# Substitutions in an antibody Fv against a putative gamma-glutamylcyclotransferase

A histidine on a loop, offering both a flat ring and hydrogen-bonding nitrogens, was the most distinctive residue of this site on a putative gamma-glutamylcyclotransferase from Acetobacteraceae. Every complex described here was modeled, and every binding outcome is a prediction drawn from those models.

Target sequence: MRVFLYGTLLDPRVLAARAGRHGLRGVPAILPGWRRVALRGQPYPTLLRARCHSVHGLVVTLAGAPLRRLHAYEGAAYRLRPVRLRLSRGRLAALAWIAHPALAAAGSPWRTLP

Starting Fv: VH: EVQLVQSGAEVKKPGSSVKVSCKASGGTFDSLYSSWVRQAPGQGLEWMGGITPQVDLANYAQKFQGRVTITADESTSTAYMELSSLRSEDTAVYYCARLLESGGELTYSWGQGTLVTVSS VL: NFMLTQPHSVSESPGKTVTISCTRSSGSIRRNAVYWYQQRPGSAPTTVIYRNDFRPSGVPDRFSGSIDSSSNSASLTISGLKTEDEADYYCQSREEGSNIYVFGGGTKLTVL

This is the structural model for those sequences.
Amino acid sequence: MRVFLYGTLLDPRVLAARAGRHGLRGVPAILPGWRRVALRGQPYPTLLRARCHSVHGLVVTLAGAPLRRLHAYEGAAYRLRPVRLRLSRGRLAALAWIAHPALAAAGSPWRTLP
Amino acid sequence: EVQLVQSGAEVKKPGSSVKVSCKASGGTFDSLYSSWVRQAPGQGLEWMGGITPQVDLANYAQKFQGRVTITADESTSTAYMELSSLRSEDTAVYYCARLLESGGELTYSWGQGTLVTVSS
Amino acid sequence: NFMLTQPHSVSESPGKTVTISCTRSSGSIRRNAVYWYQQRPGSAPTTVIYRNDFRPSGVPDRFSGSIDSSSNSASLTISGLKTEDEADYYCQSREEGSNIYVFGGGTKLTVL
């Protein structure tokens, strides 16, 4: 399963620790039609649909226990939702952890590093 | 309006199991998260565990690990909690608390509670 | 692996303002959202604040939530107190980086 990372899991140490696996390699990717924002009152990011915006991140391949461990780390606020990515070599269907829009701070861009 | 209706009160013997249901009604909705909380007589609220239905992932408080199973049936909009190897200290009111989406709105609702009495 | 500490009881007169504290013993209050629940005697709990400061539909705007990172605490503030606000109040948060939740010990609010 291909998953787009755009927030705290972009730190390879956080990714390895929370997935319980070393050597997960990300490929640079762009998610058009979305913007990165903060959750309401939280230092964590989510995505909102936004025409003429894009999000830079990494795509990784995940399955089984690593995927389930990362979903537990993301918590109940997030669901895996389908997204379409652009890579240097074309387009790719993937999933991203996205919180419900009602939980997003729409006027608060997320700019902090994990 | 979303209403959470739990199954009726139960009287159980020590060593047996109980399974409590929590049905959401009053519209069409997605279940984002379902949790179970208990309250012993005269005591505070105690979190037991919860389930994220999208990935069929349940997490449990360490105290209940190995004795509790939380499941969800999305076709009937029902969450379940089963507690095994019952003891007298498991006598409590058991609540479901659920995060639901209907028509783009989020609700965080509680069921009415289910009294489980464990006695010999 | 952590505790949420609330005062055992608080009291205040109708029309006044009360603040109920919820202090986290370890991990970050800022990184782990706080929920607040009201429980009237003999009733199921209801959610009055979720994710620090969000009021569900139907909760009066005299209920507000906040966090303070420096004291690692959250607060529920109830202004314009009414006799129907007399209840037990619980805070809740999660263990750092997980889906394991813990309640505070609860606070009995008396409106005199």
């Amino acid at each position: 399963m291909r998953v787009f990372l755009y927030g705290t899991l972009l730190d390879p140490r956080v990714l390895a620790a929370r997935a319980g696996r070393h050597g997960l390699r990300g490929v640079p990717a762009i998610l058009p039609g979305w913007r990165r924002v903060a959750l309401r009152g939280q230092p964590y990011p989510t995505l909102l649909r936004a025409r003429c915006h894009s999000v830079h991140g990494l795509v990784v391949t995940l399955a089984g226990a690593p995927l389930r461990r990362l979903h537990a780390y993301e918590g109940a606020a997030y669901r895996l939702r389908p997204v379409r990515l652009r890579l240097s070599r074309g387009r790719l269907a993937a999933l991203a952890w996205i919180a419900h829009p009602a939980l997003a701070a729409a006027g608060s861009p997320w700019r902090t590093l994990p | 309006e979303v209403q959470l209706v739990q199954s009726g009160a139960e009287v159980k013997k020590p060593g047996s199991s109980v399974k409590v249901s929590c049905k959401a009604s009053g519209g069409t909705f997605d279940s984002l998260y379902s949790s179970w909380v208990r309250q012993a007589p005269g005591q505070g609220l105690e979190w037991m565990g919860g389930i994220t239905p999208q990935v069929d992932l349940a997490n449990y408080a360490q105290k209940f690990q190995g004795r509790v199973t939380i499941t969800a049936d999305e076709s009937t909009s029902t969450a379940y909690m089963e507690l095994s190897s019952l003891r007298s200290e498991d006598t409590a009111v058991y609540y479901c608390a659920r995060l639901l989406e209907s028509g783009g709105e989020l609700t965080y609702s509680w069921g009415q509670g289910t009294l489980v009495t464990v006695s010999s | 692996n952590f505790m949420l500490t609330q005062p055992h009881s608080v009291s205040e007169s109708p029309g006044k303002t009360v603040t109920i504290s919820c202090t986290r013993s370890s991990g970050s209050i800022r990184r782990n959202a706080v929920y607040w629940y009201q429980q009237r005697p003999g009733s199921a709990p209801t959610t009055v604040i979720y994710r620090n400061d969000f009021r569900p539909s139907g909760v009066p705007d005299r209920f507000s939530g906040s966090i303070d990172s420096s004291s690692n605490s959250a607060s529920l503030t109830i202004s314009g107190l009414k006799t129907e606000d007399e209840a037990d109040y619980y805070c809740q948060s999660r263990e750092e980086g997980s889906n394991i939740y813990v309640f505070g010990g609860g606070t009995k609010l008396t409106v005199l």

Numbering runs sequentially along each chain, without an antibody scheme. The histidine, target H100, lay against CDR-H3, while CDR-H2 covered target H71, A72, R79 and L80. The light chain reached target L103 and the loop from R40 to Y44. Each trial was compared with the reference, the best design up to that point.

## Trial 1: heavy-chain G104S and L106W

Heavy-chain G104S with L106W was inferior by the score to the starting Fv, which remained the reference. The leucine had rested on target H100 and L103, and the glycine had grazed H100. The variant could not be placed reliably, so crowding by the large indole is only one possible explanation.

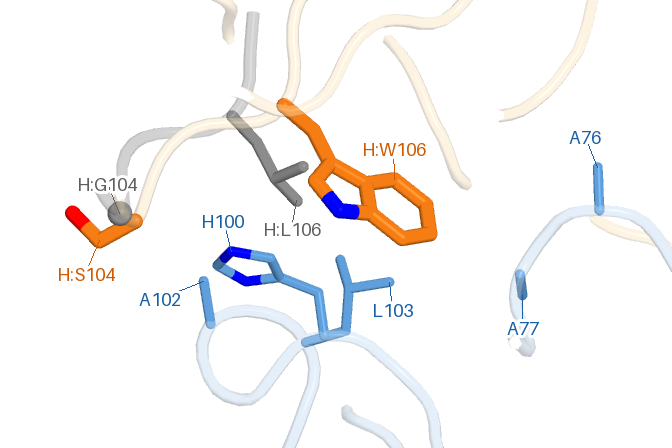
Heavy-chain L106W and G104S, with old side chains gray, new ones orange, and target A76, A77, H100, A102 and L103 blue. Only one of the repeated predictions is pictured each time, with dashes for its possible hydrogen bonds; a bond that most other predictions lack is treated as absent in the text.

## Trial 2: light-chain N99M

Light-chain N99M made the Fv far more likely to bind, by the model, and became the reference. In CDR-L3, asparagine had only skimmed target H71, A72, G75 and A76, whereas methionine settled against the last three. Alanine and glycine probably present a shallow surface better suited to a flexible, nonpolar side chain than to an amide. Heavy-chain L99 also gained contact with target A76, while heavy-chain L32 left target R79.

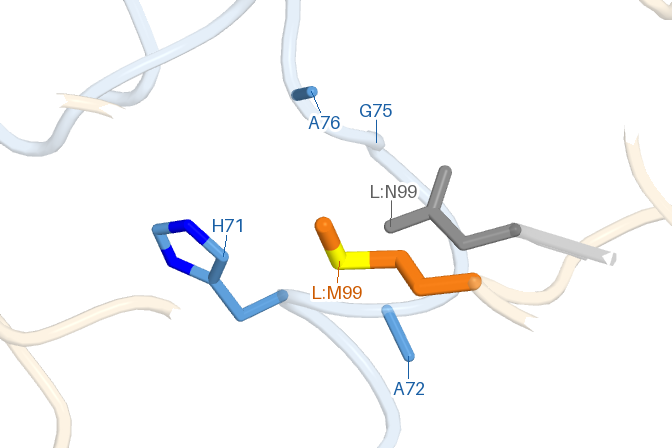
Light-chain N99M beside target H71, A72, G75 and A76.

## Trial 3: heavy-chain L106V

By the score, heavy-chain L106V was inferior, and the reference stood. Leucine had spanned target H100 and L103 from CDR-H3, but the shorter valine reached only H100. That loss apparently outweighed new packing of heavy-chain L32 and Q54 against target R79.

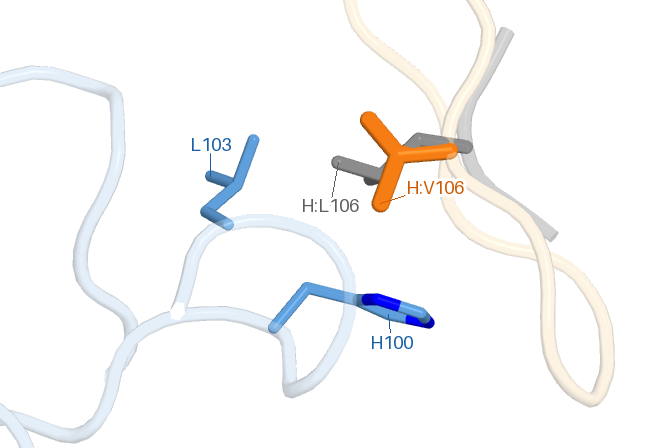
Heavy-chain L106V with target H100 and L103.

## Trial 4: heavy-chain V55A and light-chain N52S

Pairing heavy-chain V55A with light-chain N52S left the Fv far less likely to bind, by the model, and neither was kept. The valine had leaned on target H71, and the asparagine had brushed target G41 and Q42. No dependable pose emerged. Shortening both may have removed support from two parts of the site at once.

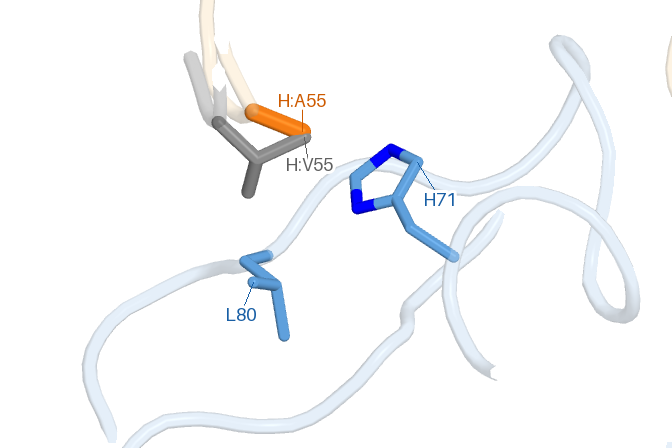
Heavy-chain V55A near target H71 and L80.

## Trial 5: heavy-chain E105D and light-chain F54I

Heavy-chain E105D with light-chain F54I came out about level by the score and was not adopted. Either acid lay at the fringe of target H100. In CDR-L2, isoleucine kept the phenylalanine's contact with target R40 but gave up L103, while heavy-chain Q54 gained packing against target R79. These changes may have offset each other.

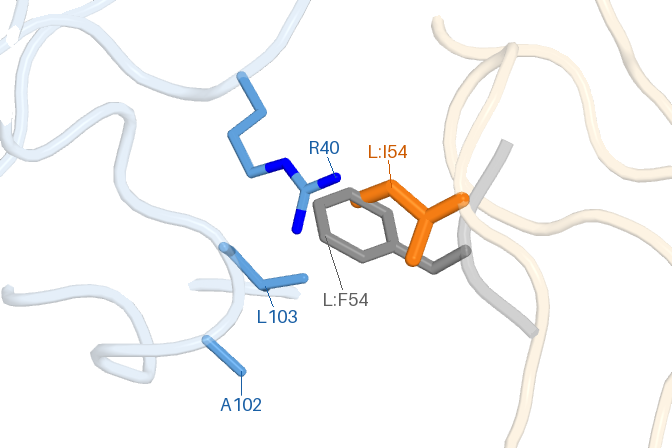
Light-chain F54I with target R40, A102 and L103.

## Trial 6: heavy-chain G104I

With heavy-chain G104I, the Fv was about as likely to bind, by the model, so the reference stayed. Both residues hydrogen-bonded to target H100 through their backbone, which may explain why adding a side chain mattered little.

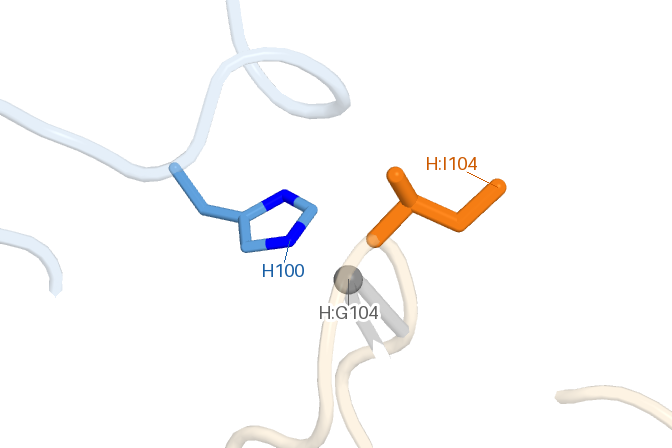
Heavy-chain G104I next to target H100.

## Trial 7: heavy-chain T52I and G104L, light-chain N32E

The combination of heavy-chain T52I and G104L with light-chain N32E was superior by the score, and all three were carried forward. Isoleucine packed against target H71, which threonine had only grazed. The leucine lost the glycine's backbone hydrogen bond to target H100, but heavy-chain G103 formed one instead. The glutamate, like the asparagine, skirted target Q42, and it also approached Y44.

Heavy-chain L32 and Q54 gained packing against target R79, while heavy-chain D30 lost its salt bridge there. Heavy-chain L99 came off target A76, and light-chain R30 off target P43. Nonpolar cover for the H71 ring plausibly helped, but no substitution was isolated.

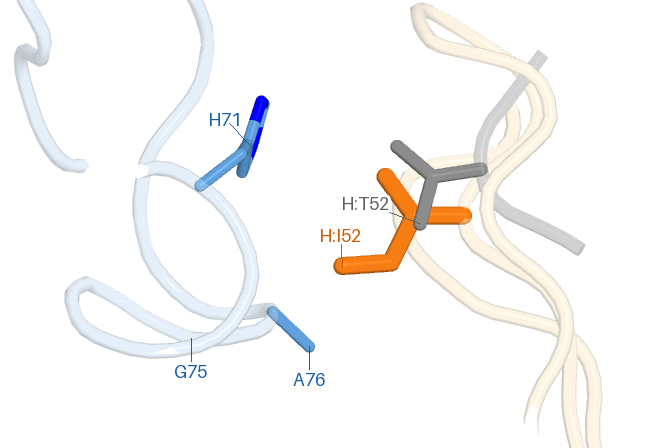
Heavy-chain T52I with target H71, G75 and A76.

## Trial 8: light-chain R30Y

The score was essentially unmoved by light-chain R30Y, and the reference was retained. Tyrosine lay across target G41, Q42 and P43, which arginine had scarcely reached, but neighboring light-chain R31 lost its backbone hydrogen bond to target Y44. CDR-L1 seemed to have traded one interaction for another.

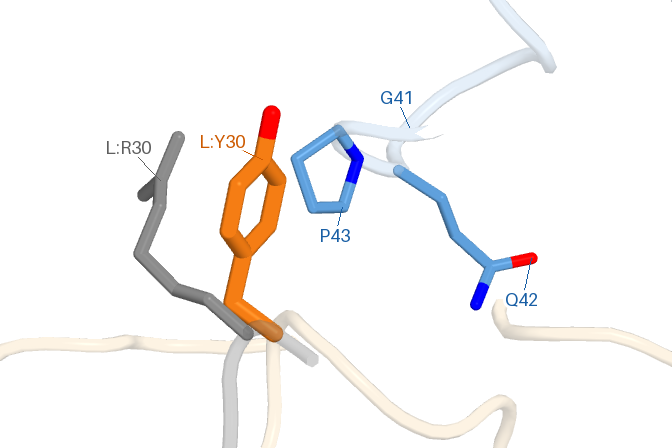
Light-chain R30Y alongside target G41, Q42 and P43.

## Trial 9: heavy-chain D30Y

Heavy-chain D30Y left binding about as likely, by the model, and was not taken up. Aspartate and tyrosine both packed against target R79 from CDR-H1. Heavy-chain E101 gained a salt bridge to that arginine as heavy-chain Q54 lost its packing there, and heavy-chain V55 reached target R68. The rearrangement brought no evident net benefit.

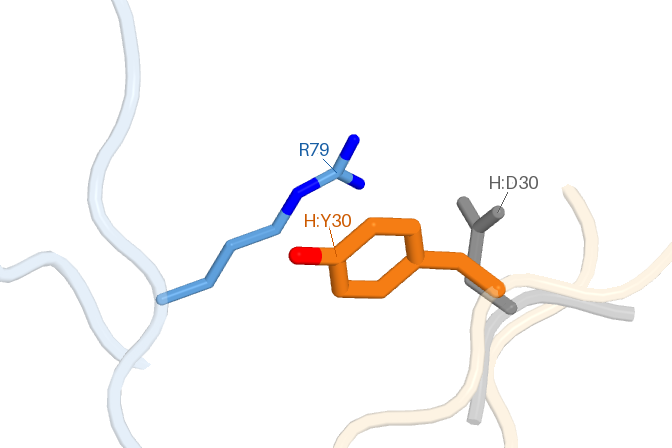
Heavy-chain D30Y beside target R79.

## Trial 10: heavy-chain D30Y, Q54R and E105D

Together, heavy-chain D30Y, Q54R and E105D were far inferior by the score and were discarded. The glutamine had packed against target R79 and L80 and hydrogen-bonded to the L80 backbone; arginine found no lasting contact. The tyrosine still met target R79, and the new aspartate stayed marginal to target H100. Heavy-chain L57 replaced I52 on target H71, heavy-chain L32 left target R79, and heavy-chain E101 lost its salt bridge to target R81.

The other two substitutions had appeared in neutral trials, so suspicion falls on Q54R, though it was never tested alone. A positive charge near target R79 and R81 would plausibly be repelled.

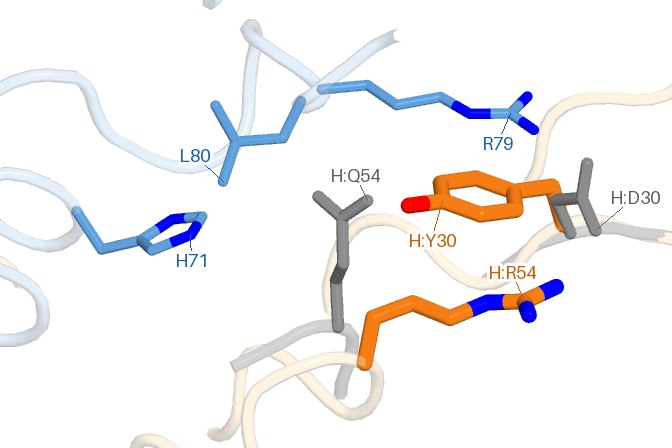
Heavy-chain Q54R and D30Y with target H71, R79 and L80.

## Trial 11: light-chain E32V and Y101F

Light-chain E32V with Y101F was less likely to bind, by the model, and the reference held. Valine kept the glutamate's glancing contact with target Q42 but not Y44, and phenylalanine lost the tyrosine's slight touch on target A76. Light-chain R94 also lost its hydrogen bonds to the backbone of target A72 and Y73. The removed carboxylate or hydroxyl may have helped position that arginine.

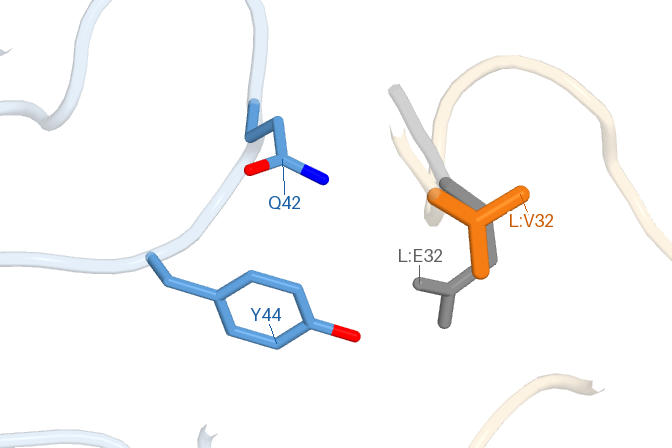
Light-chain E32V near target Q42 and Y44.

## Trial 12: heavy-chain L106V and light-chain F54I

Heavy-chain L106V with light-chain F54I proved superior by the score and became the reference. This time valine kept both of the leucine's partners, target H100 and L103. Isoleucine packed against target R40, whereas phenylalanine had only skimmed R40 and A102. Heavy-chain V55 and L99 gained contacts with target R68 and A76, respectively.

Valine alone had been inferior in trial 3, and isoleucine had been part of a neutral pair in trial 5. Their pairing, or the substitutions adopted since, may have let the loops settle differently.

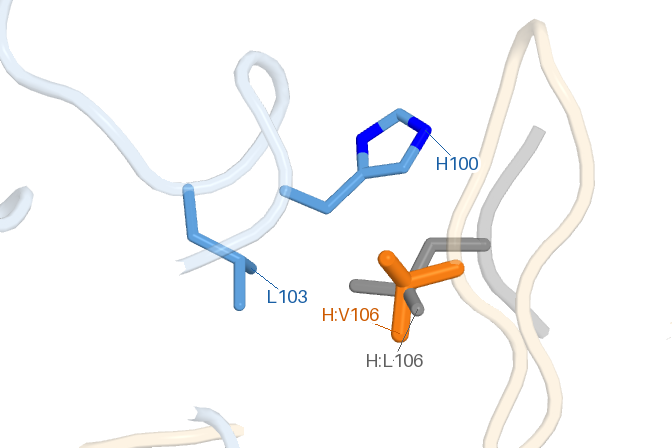
Heavy-chain L106V beside target H100 and L103.

## Trial 13: light-chain R94L

After light-chain R94L, binding was far less likely, by the model, and the substitution was dropped. Arginine had hydrogen-bonded from CDR-L3 to the backbone of target A72 and Y73; leucine made no persistent contact, and the pose shifted. Carbonyls near the end of a helix suit a positively charged donor, so leucine probably removed an anchor.

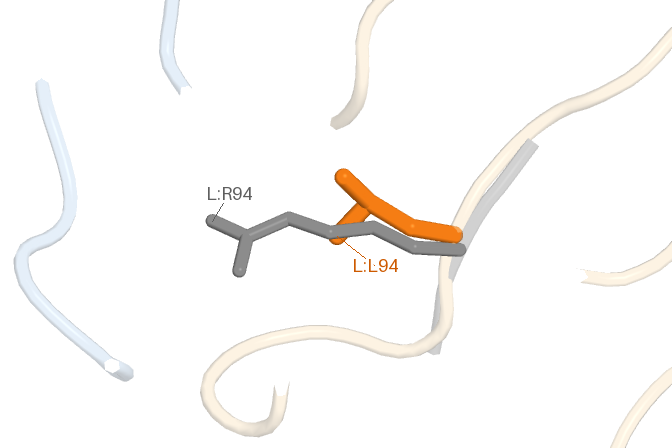
Light-chain R94L, with the old binder laid onto the new pose and no target residue close enough to draw.

## Trial 14: light-chain R94H and M99V

By the score, light-chain R94H with M99V was far inferior, leaving the reference unchanged. The arginine had held the backbone of target A72 and Y73, and the methionine had covered target A72, G75 and A76. The shorter replacements probably could not reach as well, but the pose was too uncertain to tell.

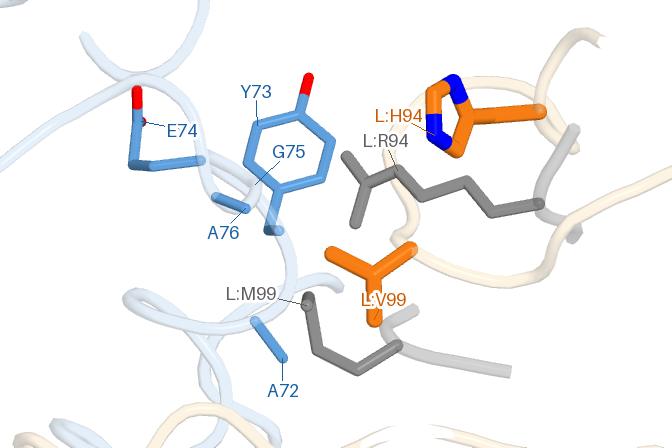
Light-chain M99V and R94H with target A72, Y73, E74, G75 and A76.

## The resulting Fv

The best design came from trial 12 and was far superior to the start by the score. It carried heavy-chain T52I, G104L and L106V with light-chain N32E, F54I and N99M, and its interface was predicted with confidence.

Final Fv: VH: EVQLVQSGAEVKKPGSSVKVSCKASGGTFDSLYSSWVRQAPGQGLEWMGGIIPQVDLANYAQKFQGRVTITADESTSTAYMELSSLRSEDTAVYYCARLLESGLEVTYSWGQGTLVTVSS VL: NFMLTQPHSVSESPGKTVTISCTRSSGSIRREAVYWYQQRPGSAPTTVIYRNDIRPSGVPDRFSGSIDSSSNSASLTISGLKTEDEADYYCQSREEGSMIYVFGGGTKLTVL

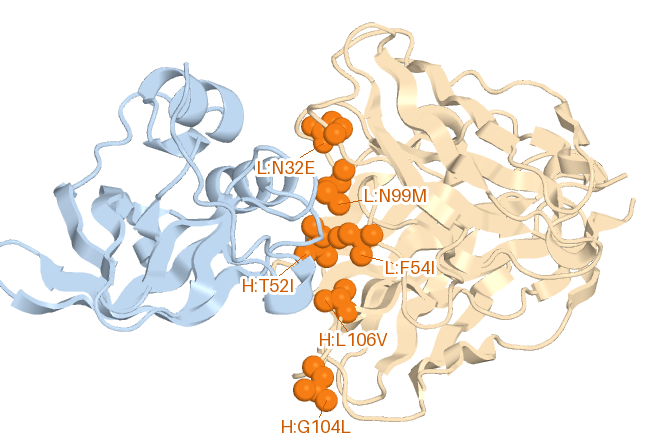
The whole final complex, with the target pale blue, the binder pale orange and side chains that differ from the start as orange spheres.

## What this target wants from a binder

The predictions most clearly favored two light-chain residues facing target A72 to A76: arginine at 94 to hydrogen-bond to the backbone, and a long, nonpolar methionine at 99 to cover the small residues.

In the heavy chain, the favored design placed aliphatic side chains at 52, 55 and 57 against target R68, H71 and A72, glutamine at 54 against the target L80 backbone, and glutamate at 101 opposite target R81. It also had a modest aliphatic residue at heavy-chain 106 reaching both target H100 and L103, and light-chain I54 on target R40.

The predictions argued against replacing light-chain R94. Less certainly, since these came in combinations, they disfavored arginine at heavy-chain 54, tryptophan at heavy-chain 106, shrinking heavy-chain 55 and light-chain 52, and stripping polar groups from light-chain 32 and 101. Tyrosine at position 30 of either chain rearranged contacts without improving predicted binding.